The target is a sigma-70 family RNA polymerase sigma factor from Corynebacterium, possibly just one domain of it. Sigma factors direct bacterial RNA polymerase to promoters.

Target sequence: MFNRTSDSRAQFEATYHEDYPRVLAYLRRRSDCDQATELAAEVFLRAWTKWDSAGNPPLPWLYGIARNVLLEFYRGRGRDQDLHLKVAQRRNLVVVGMDDAVAAKIDIRAAMAGLAEADQEILRLHTWEDLNPKEIAQVLDISPENARVRLHRARHRLAEKIKEPVDG

The site combines an exposed strand, Arg91 to Val96, with helices carrying Thr127, Trp128 and Arg155. The binder is an 85-residue minibinder whose first strand pairs with that exposed strand.

Starting binder: MIIIGQENDGTVLILVEDEEKGLTRKFFYNLETKEVFGSIIDDDFNVRAQDPNKLEIEELDEFFKSFGLPKKVRDVIIEELRELQ

Structure prediction before any mutation:
């Protein structure tokens, strides 16, 4: 059977220790907490199998694997119509005005949920996974220029949603 | 515009948008470990970041000031962090 070199194994082990918490966080933002650890294990199993294809740094490539694992998971659980409704995260979000007087508090999850899923995902990749457009392009399998344009548009749409009156 | 959100692991994301300068200041602060990371992101998504640091809430005012945040913005962020703790 083919065995990896000691350098290759050491590289994978270092990547696992460095990036496992980040991959786990990616999955938790997009799945139930109980399932995220199982999905993370699957991500790293695939990563080891495909280690010769890893990028440098490997994290955007790992997120690409994680995205595929997640899409397969939701397809296997049933029809895709429920996928986006189950991506709710439990956190308090506050949006504060820029003027001197009053901070407005809103739940940014509600503003995010009003966006198309593609807009939500690119915002998550940039904001929480801390990826630049080139790295986002790798995760989403799109051009870097397309990633930049979509990211600008998604940010604008979120800002518009945040500015909408909550009570007419 | 200031956006503050707490992750499941106790990490707090803080975004401060400066539309006039085309800058976004982004911070991650973990309420348990006290680790803080800050970066400035420009209109082309170029990033200037500092190495992670470990700061108590009482030390964050000077940290946010070093990123150029106005006093009123820093006060709002710190008050919100205290309420989350």
């Amino acid at each position: 059977m083919f065995n990896r070199t000691s350098d290759s194994r050491a590289q994978f082990e270092a990547t696992y220790h460095e990036d496992y918490p980040r991959v786990l966080a990616y999955l938790r933002r997009r799945s139930d907490c109980d399932q995220a650890t199982e999905l993370a294990a699957e991500v790293f199993l695939r990563a080891w199998t495909k280690w010769d294809s890893a990028g440098n740094p490997p994290l955007p490539w790992l997120y690409g694997i994680a995205r595929n694992v997640l899409l397969e998971f939701y397809r296997g659980r049933g029809r895709d119509q429920d996928l986006h409704l189950k991506v709710a995260q439990r956190r308090n979000l506050v949006v504060v005005g820029m003027d001197d007087a009053v901070a407005a508090k809103i739940d940014i999850r509600a503003a995010m949920a009003g966006l198309a899923e593609a807009d939500q995902e690119i915002l998550r990749l940039h904001t929480w996974e801390d990826l630049n457009p080139k790295e986002i392009a790798q995760v989403l399998d799109i051009s870097p220029e397309n990633a930049r344009v979509r990211l600008h548009r998604a940010r604008h749409r979120l800002a518009e949603k945040i500015k909408e009156p909550v009570d007419g | 515009m200031i956006i503050i959100g707490q992750e499941n692991d106790g990490t707090v994301l803080i975004l401060v948008e400066d539309e006039e300068k085309g800058l976004t200041r982004k911070f991650f602060y973990n309420l348990e470990t006290k680790e803080v990371f800050g970066s400035i992101i420009d209109d082309d998504f170029n990033v200037r970041a500092q190495d992670p640091n470990k700061l108590e809430i009482e030390e964050l005012d000077e940290f946010f000031k070093s990123f150029g945040l106005p006093k009123k913005v820093r006060d709002v962020i710190i008050e919100e962090l205290r309420e989350l703790q």

All structures and binding effects here come from computer prediction, not laboratory measurement. Each round mutates the template, meaning the best design so far.

Q: If the M1R and K72H variant were made, would it lose grip on the target?

A: Yes, its predicted grip loosens. In the binder's opening loop, Arg1 lies against target Val95 as Met1 did. In the second helix, His72 gives up Lys72's salt bridge to target Asp100 and only grazes Met98. Several distant polar contacts also vanish, and neither mutation can be blamed alone.

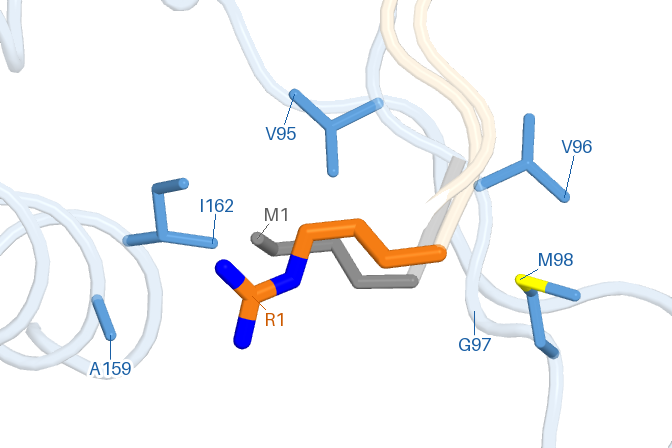
M1R near target Val95 and Met98, with the old side chain gray, the new one orange and target residues blue. Throughout, dashed lines are the polar contacts of just the one model drawn; the text goes by what most predictions agree on, which may be fewer bonds.

Q: Would you expect N8R with F45L to help this binder engage the target?

A: No, predicted engagement falls sharply, and the model cannot place the binder reliably. First-strand Asn8 only brushed target Arg90, whereas fifth-strand Phe45 nestled among target His126, Pro133, Leu151, His152 and Arg155. Leucine may underfill that pocket, though Arg8 could also contribute.

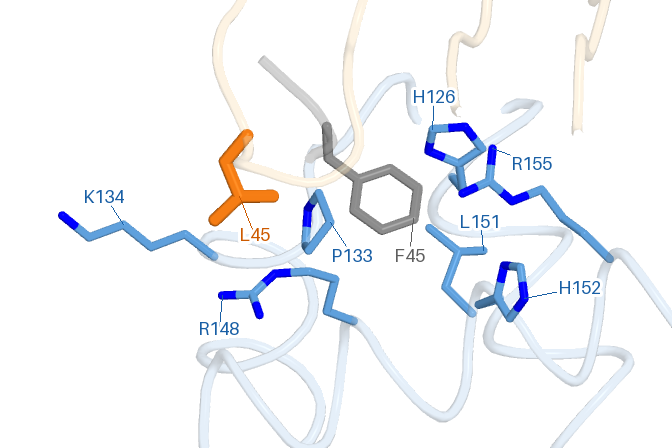
F45L with target His126, Pro133, Leu151, His152 and Arg155.

Q: Does E17R sacrifice binding strength?

A: Yes, predicted strength drops. Second-strand Glu17 formed a salt bridge with target Arg155, and arginine puts a like charge there instead. Binder Thr24 also loses its hydrogen bond to Arg155. The position seems to favor an acid.

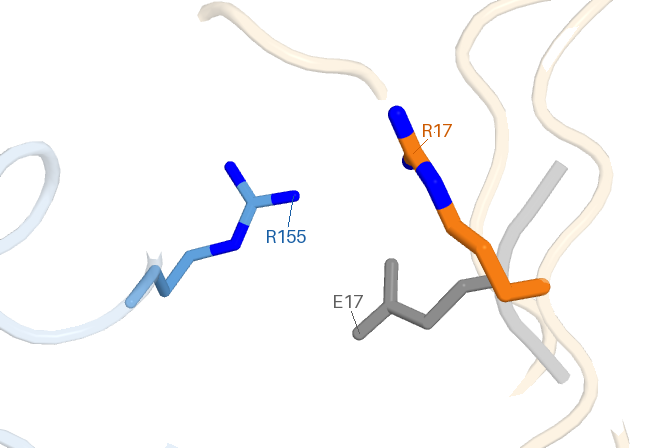
E17R beside target Arg155.

Q: Give me a call on M1E with I2V: keep, cut, or indifferent?

A: Cut; predicted binding is far worse. Glu1 still touches target Val95, while first-strand Val2 keeps Ile2's contacts with target Val96 and adds a backbone bond to Val95. Binder Lys72 leaves target Asp100. These modest shifts do not explain so large a loss.

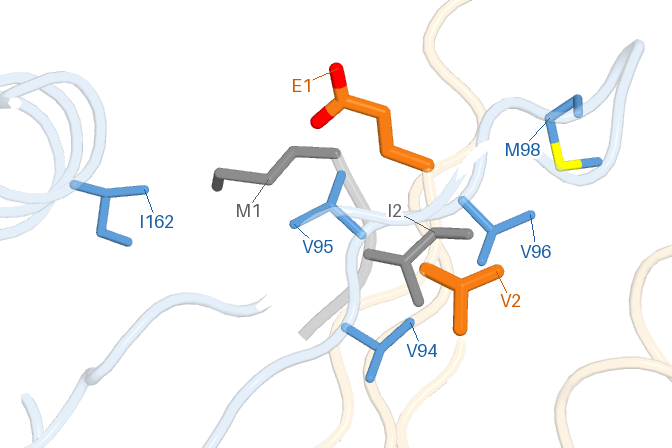
M1E and I2V near target Val95 and Val96.

Q: Is the L13T variant worse at binding the target than the template?

A: Yes, it is predicted to be much worse, with no dependable bound arrangement. Second-strand Leu13 rested on target Thr127 and Trp128. Smaller, more polar threonine probably cannot cover that surface.

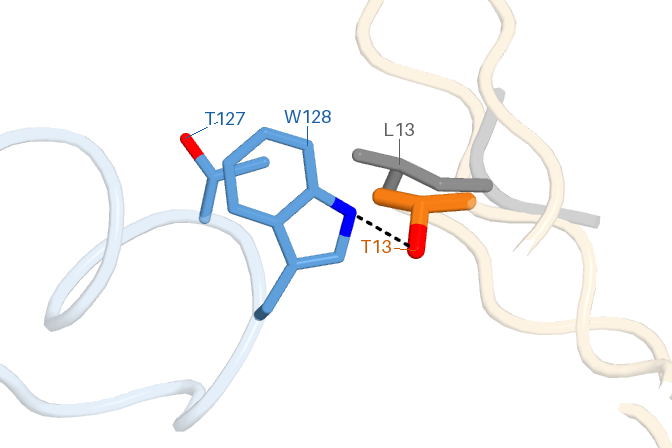
L13T with target Thr127 and Trp128.

Q: If the I3L variant were made, would it lose grip on the target?

A: No, its modelled grip stays about the same. First-strand Ile3 touched target Ile108, and Leu3 touches Val95 instead, apparently trading one hydrophobic contact for another. The template keeps isoleucine.

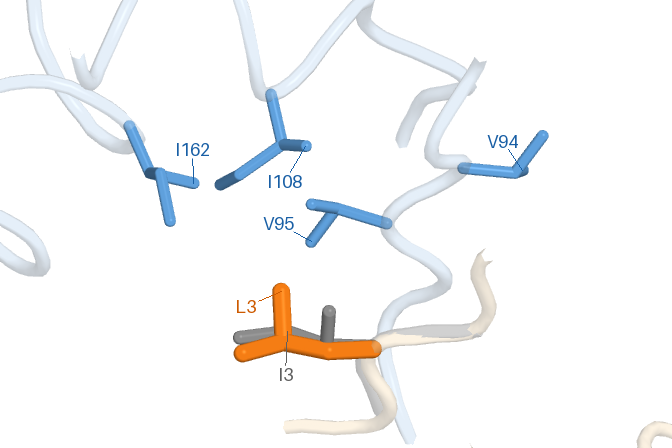
I3L near target Val95 and Ile108.

Q: Would you expect I2M to help this binder engage the target?

A: No, predicted engagement barely changes, so Ile2 stays. Met2 still leans on target Val96, while its backbone bond moves to Val95. The bridge from binder Lys72 to target Asp100 disappears here too, suggesting it is dispensable.

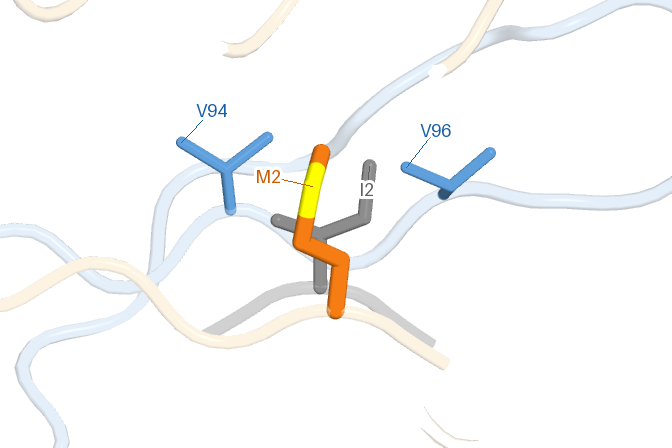
I2M beside target Val94 and Val96.

Q: Does F37W sacrifice binding strength?

A: No, computed strength is roughly preserved. Fourth-strand Phe37 hardly reached target Asp130. Tryptophan lies against it, but extra ring surface probably offers a carboxylate little. The mutation is not adopted.

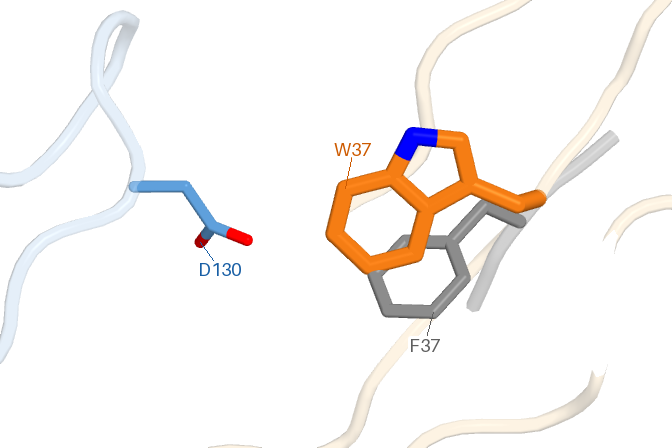
F37W beside target Asp130.

Q: What is the call on N8F: keep, cut, or indifferent?

A: Keep; predicted binding improves, and Phe8 enters the template. Where Asn8 skimmed target Arg90, the ring settles against Ala25 and Arg28 of a target helix. It likely buries new surface, since arginine's long side chain offers good packing for an aromatic ring.

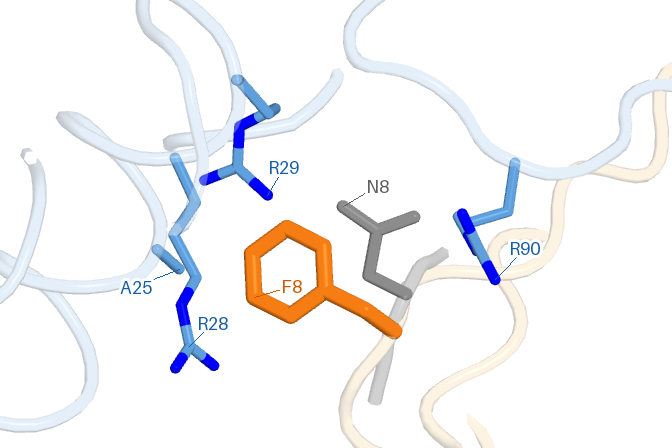
N8F with target Ala25, Arg28, Arg29 and Arg90.

Q: Is the L15F variant worse at binding than the template?

A: Yes, far worse by prediction. Both side chains touch target Thr127 from the second strand, while binder Phe28 loses contact with target Asp130. The ring may crowd its neighbors, but the contacts leave the size of the drop unexplained.

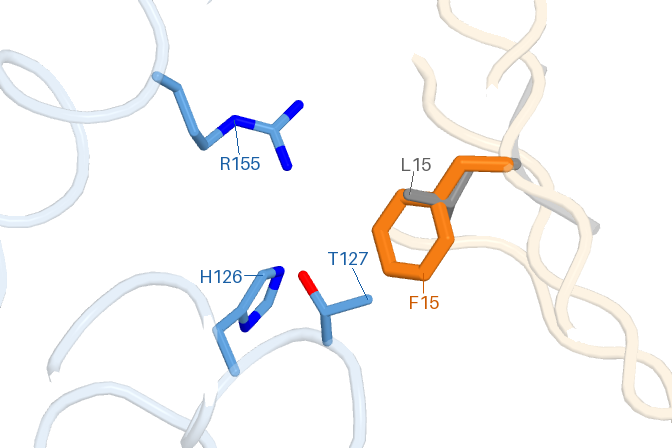
L15F near target His126, Thr127 and Arg155.

Q: If the F28W variant were made, would it lose grip?

A: No, its expected grip is about equal, and Phe28 remains. That third-strand ring lies against target Trp128 and Asp130. Tryptophan keeps the first contact and hydrogen-bonds to Asp130, but binder Leu13 slips off target Thr127, perhaps cancelling any gain.

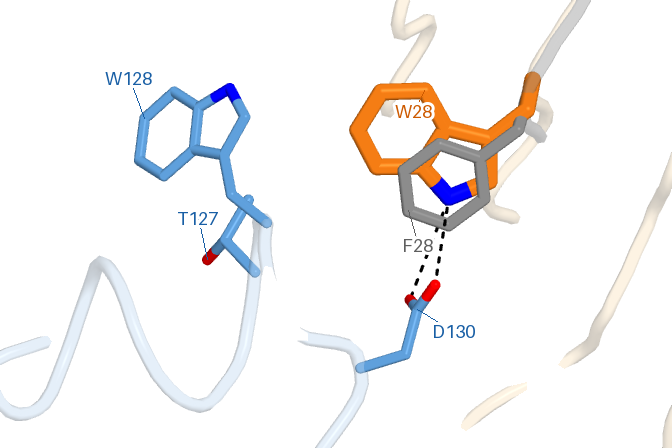
F28W with target Thr127, Trp128 and Asp130.

Q: Would you expect F37R with D51K to help engagement?

A: Yes, the pair is predicted to help, and both join the template. Arg37 turns a glancing contact with target Asp130 into a salt bridge. Loop position 51 has no lasting target contact before or after. The bridge is a plausible cause, but neither mutation is tested alone.

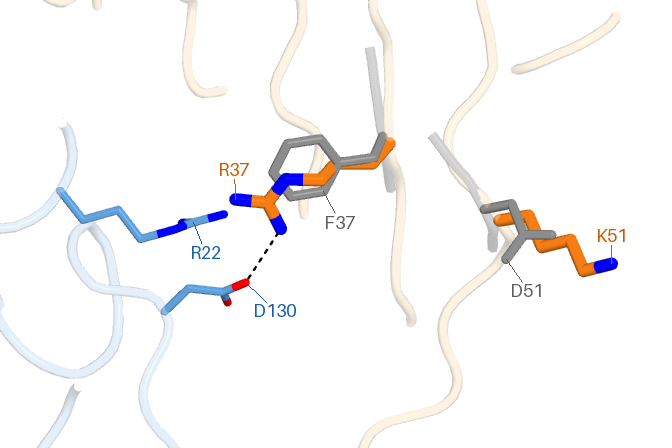
F37R and D51K with target Arg22 and Asp130.

Q: Does F28L sacrifice binding strength?

A: Yes, predicted strength falls steeply. Phe28 rested against target Asp130 in this template, whereas leucine merely brushes Trp128. Binder Thr24 and Phe45 also lose contacts. Since tryptophan was tolerated, the position appears to need a large aromatic side chain.

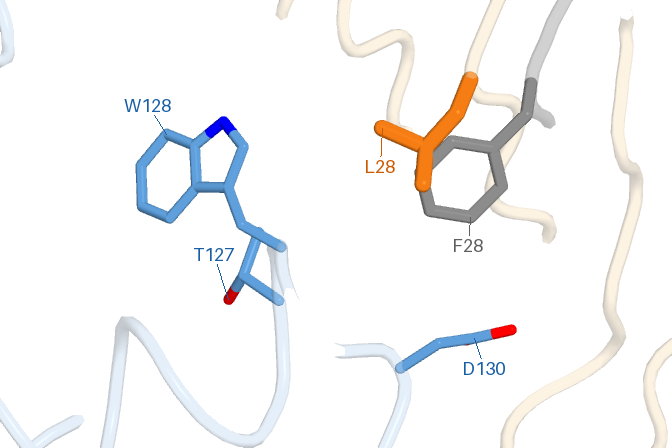
F28L with target Thr127, Trp128 and Asp130.

Q: And the call on E56K: keep, cut, or indifferent?

A: Indifferent; predicted binding is essentially flat, so the template stands. Neither side chain at this loop position holds a target contact, which probably explains why reversing the charge matters little.

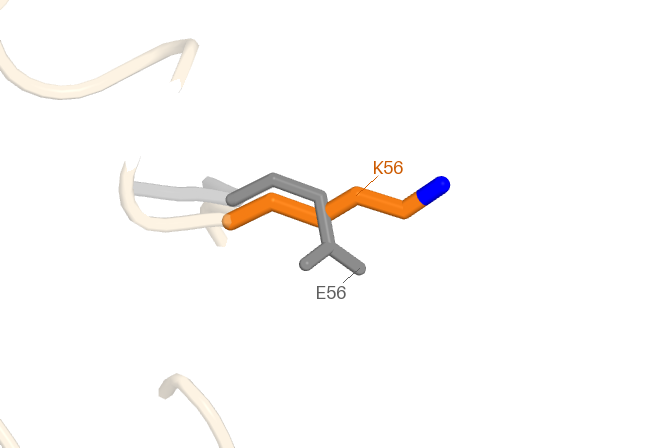
E56K, with no target residue near enough to draw.

Q: Is the E17Y variant worse at binding than the template?

A: Yes, it is predicted to be worse. Tyrosine lies against target Arg155 but cannot replace Glu17's salt bridge. Together with E17R, this suggests that the negative charge matters more than contact alone.

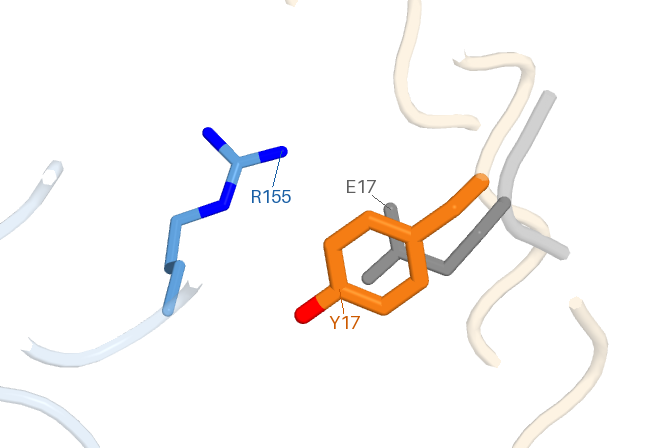
E17Y beside target Arg155.

Q: If the G5I variant were made, would it lose grip?

A: No, its predicted grip tightens, and Ile5 joins the template. First-strand Gly5 scarcely met target Asn92 and Leu93, while Ile5 forms a backbone hydrogen bond with Leu93. Binder Ile4 and Gln6 gain contact with target Ile108, although Glu7 loses its bonds to target Arg29 and Trp128. Beta-branched isoleucine favors strand geometry and may steady the pairing better than flexible glycine.

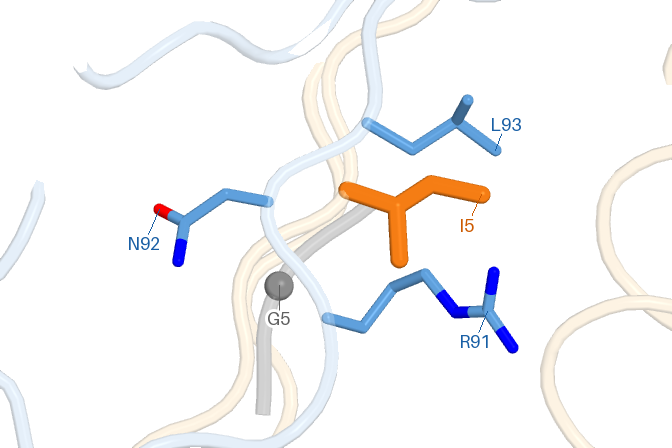
G5I alongside target Arg91, Asn92 and Leu93.

Q: Would you expect I3V with I5Y to help engagement?

A: No, the pair is predicted to hinder it. Ile3 and Ile5 made backbone bonds to target Val95 and Leu93. Val3 and Tyr5 lose both, only skimming Val94 and Asn92. The strand pairing seems to loosen, though the two mutations' effects cannot be separated.

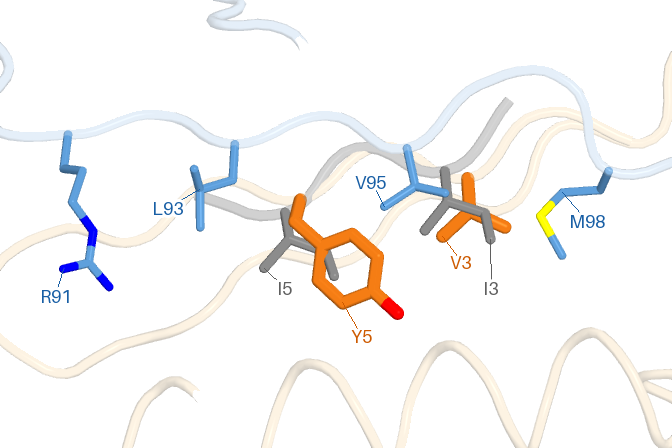
I3V and I5Y near target Arg91, Leu93, Val95 and Met98.

The best design overall carries G5I, N8F, F37R and D51K. It is predicted to bind far better than the starting binder, and its interface is modelled with confidence.

Final binder: MIIIIQEFDGTVLILVEDEEKGLTRKFFYNLETKEVRGSIIDDDFNVRAQKPNKLEIEELDEFFKSFGLPKKVRDVIIEELRELQ

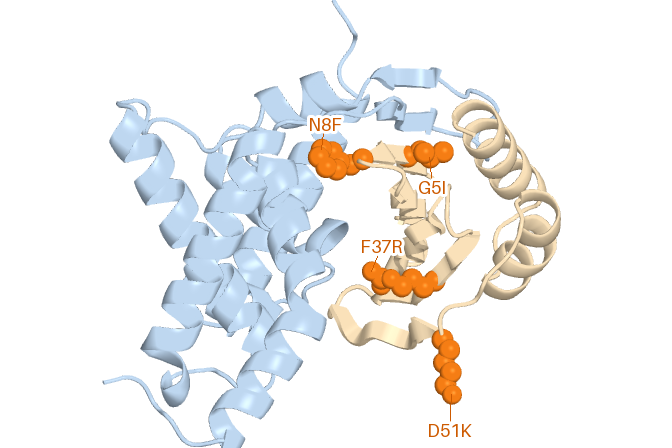
The final complex, with the target pale blue, the binder pale orange and the changed side chains as orange spheres.

For this target, the predictions favor a binder strand paired along target Arg91 to Gly97, with isoleucine at binder position 5 and a hydrophobic residue at 3. They favor Phe8 against target Arg28 and Trp128, leucines at 13 and 15 over target Thr127, and a large aromatic at 28 beside target Trp128 and Asp130. An acid at 17 suits target Arg155. Two further choices rest on paired mutations and are less certain: Arg37 facing target Asp130, and Phe45 in the pocket around target Leu151 and His152.

The predictions argue against a small polar residue at 13, a bulky ring at 15, leucine at 28, losing the negative charge at 17, and disturbing the strand pairing.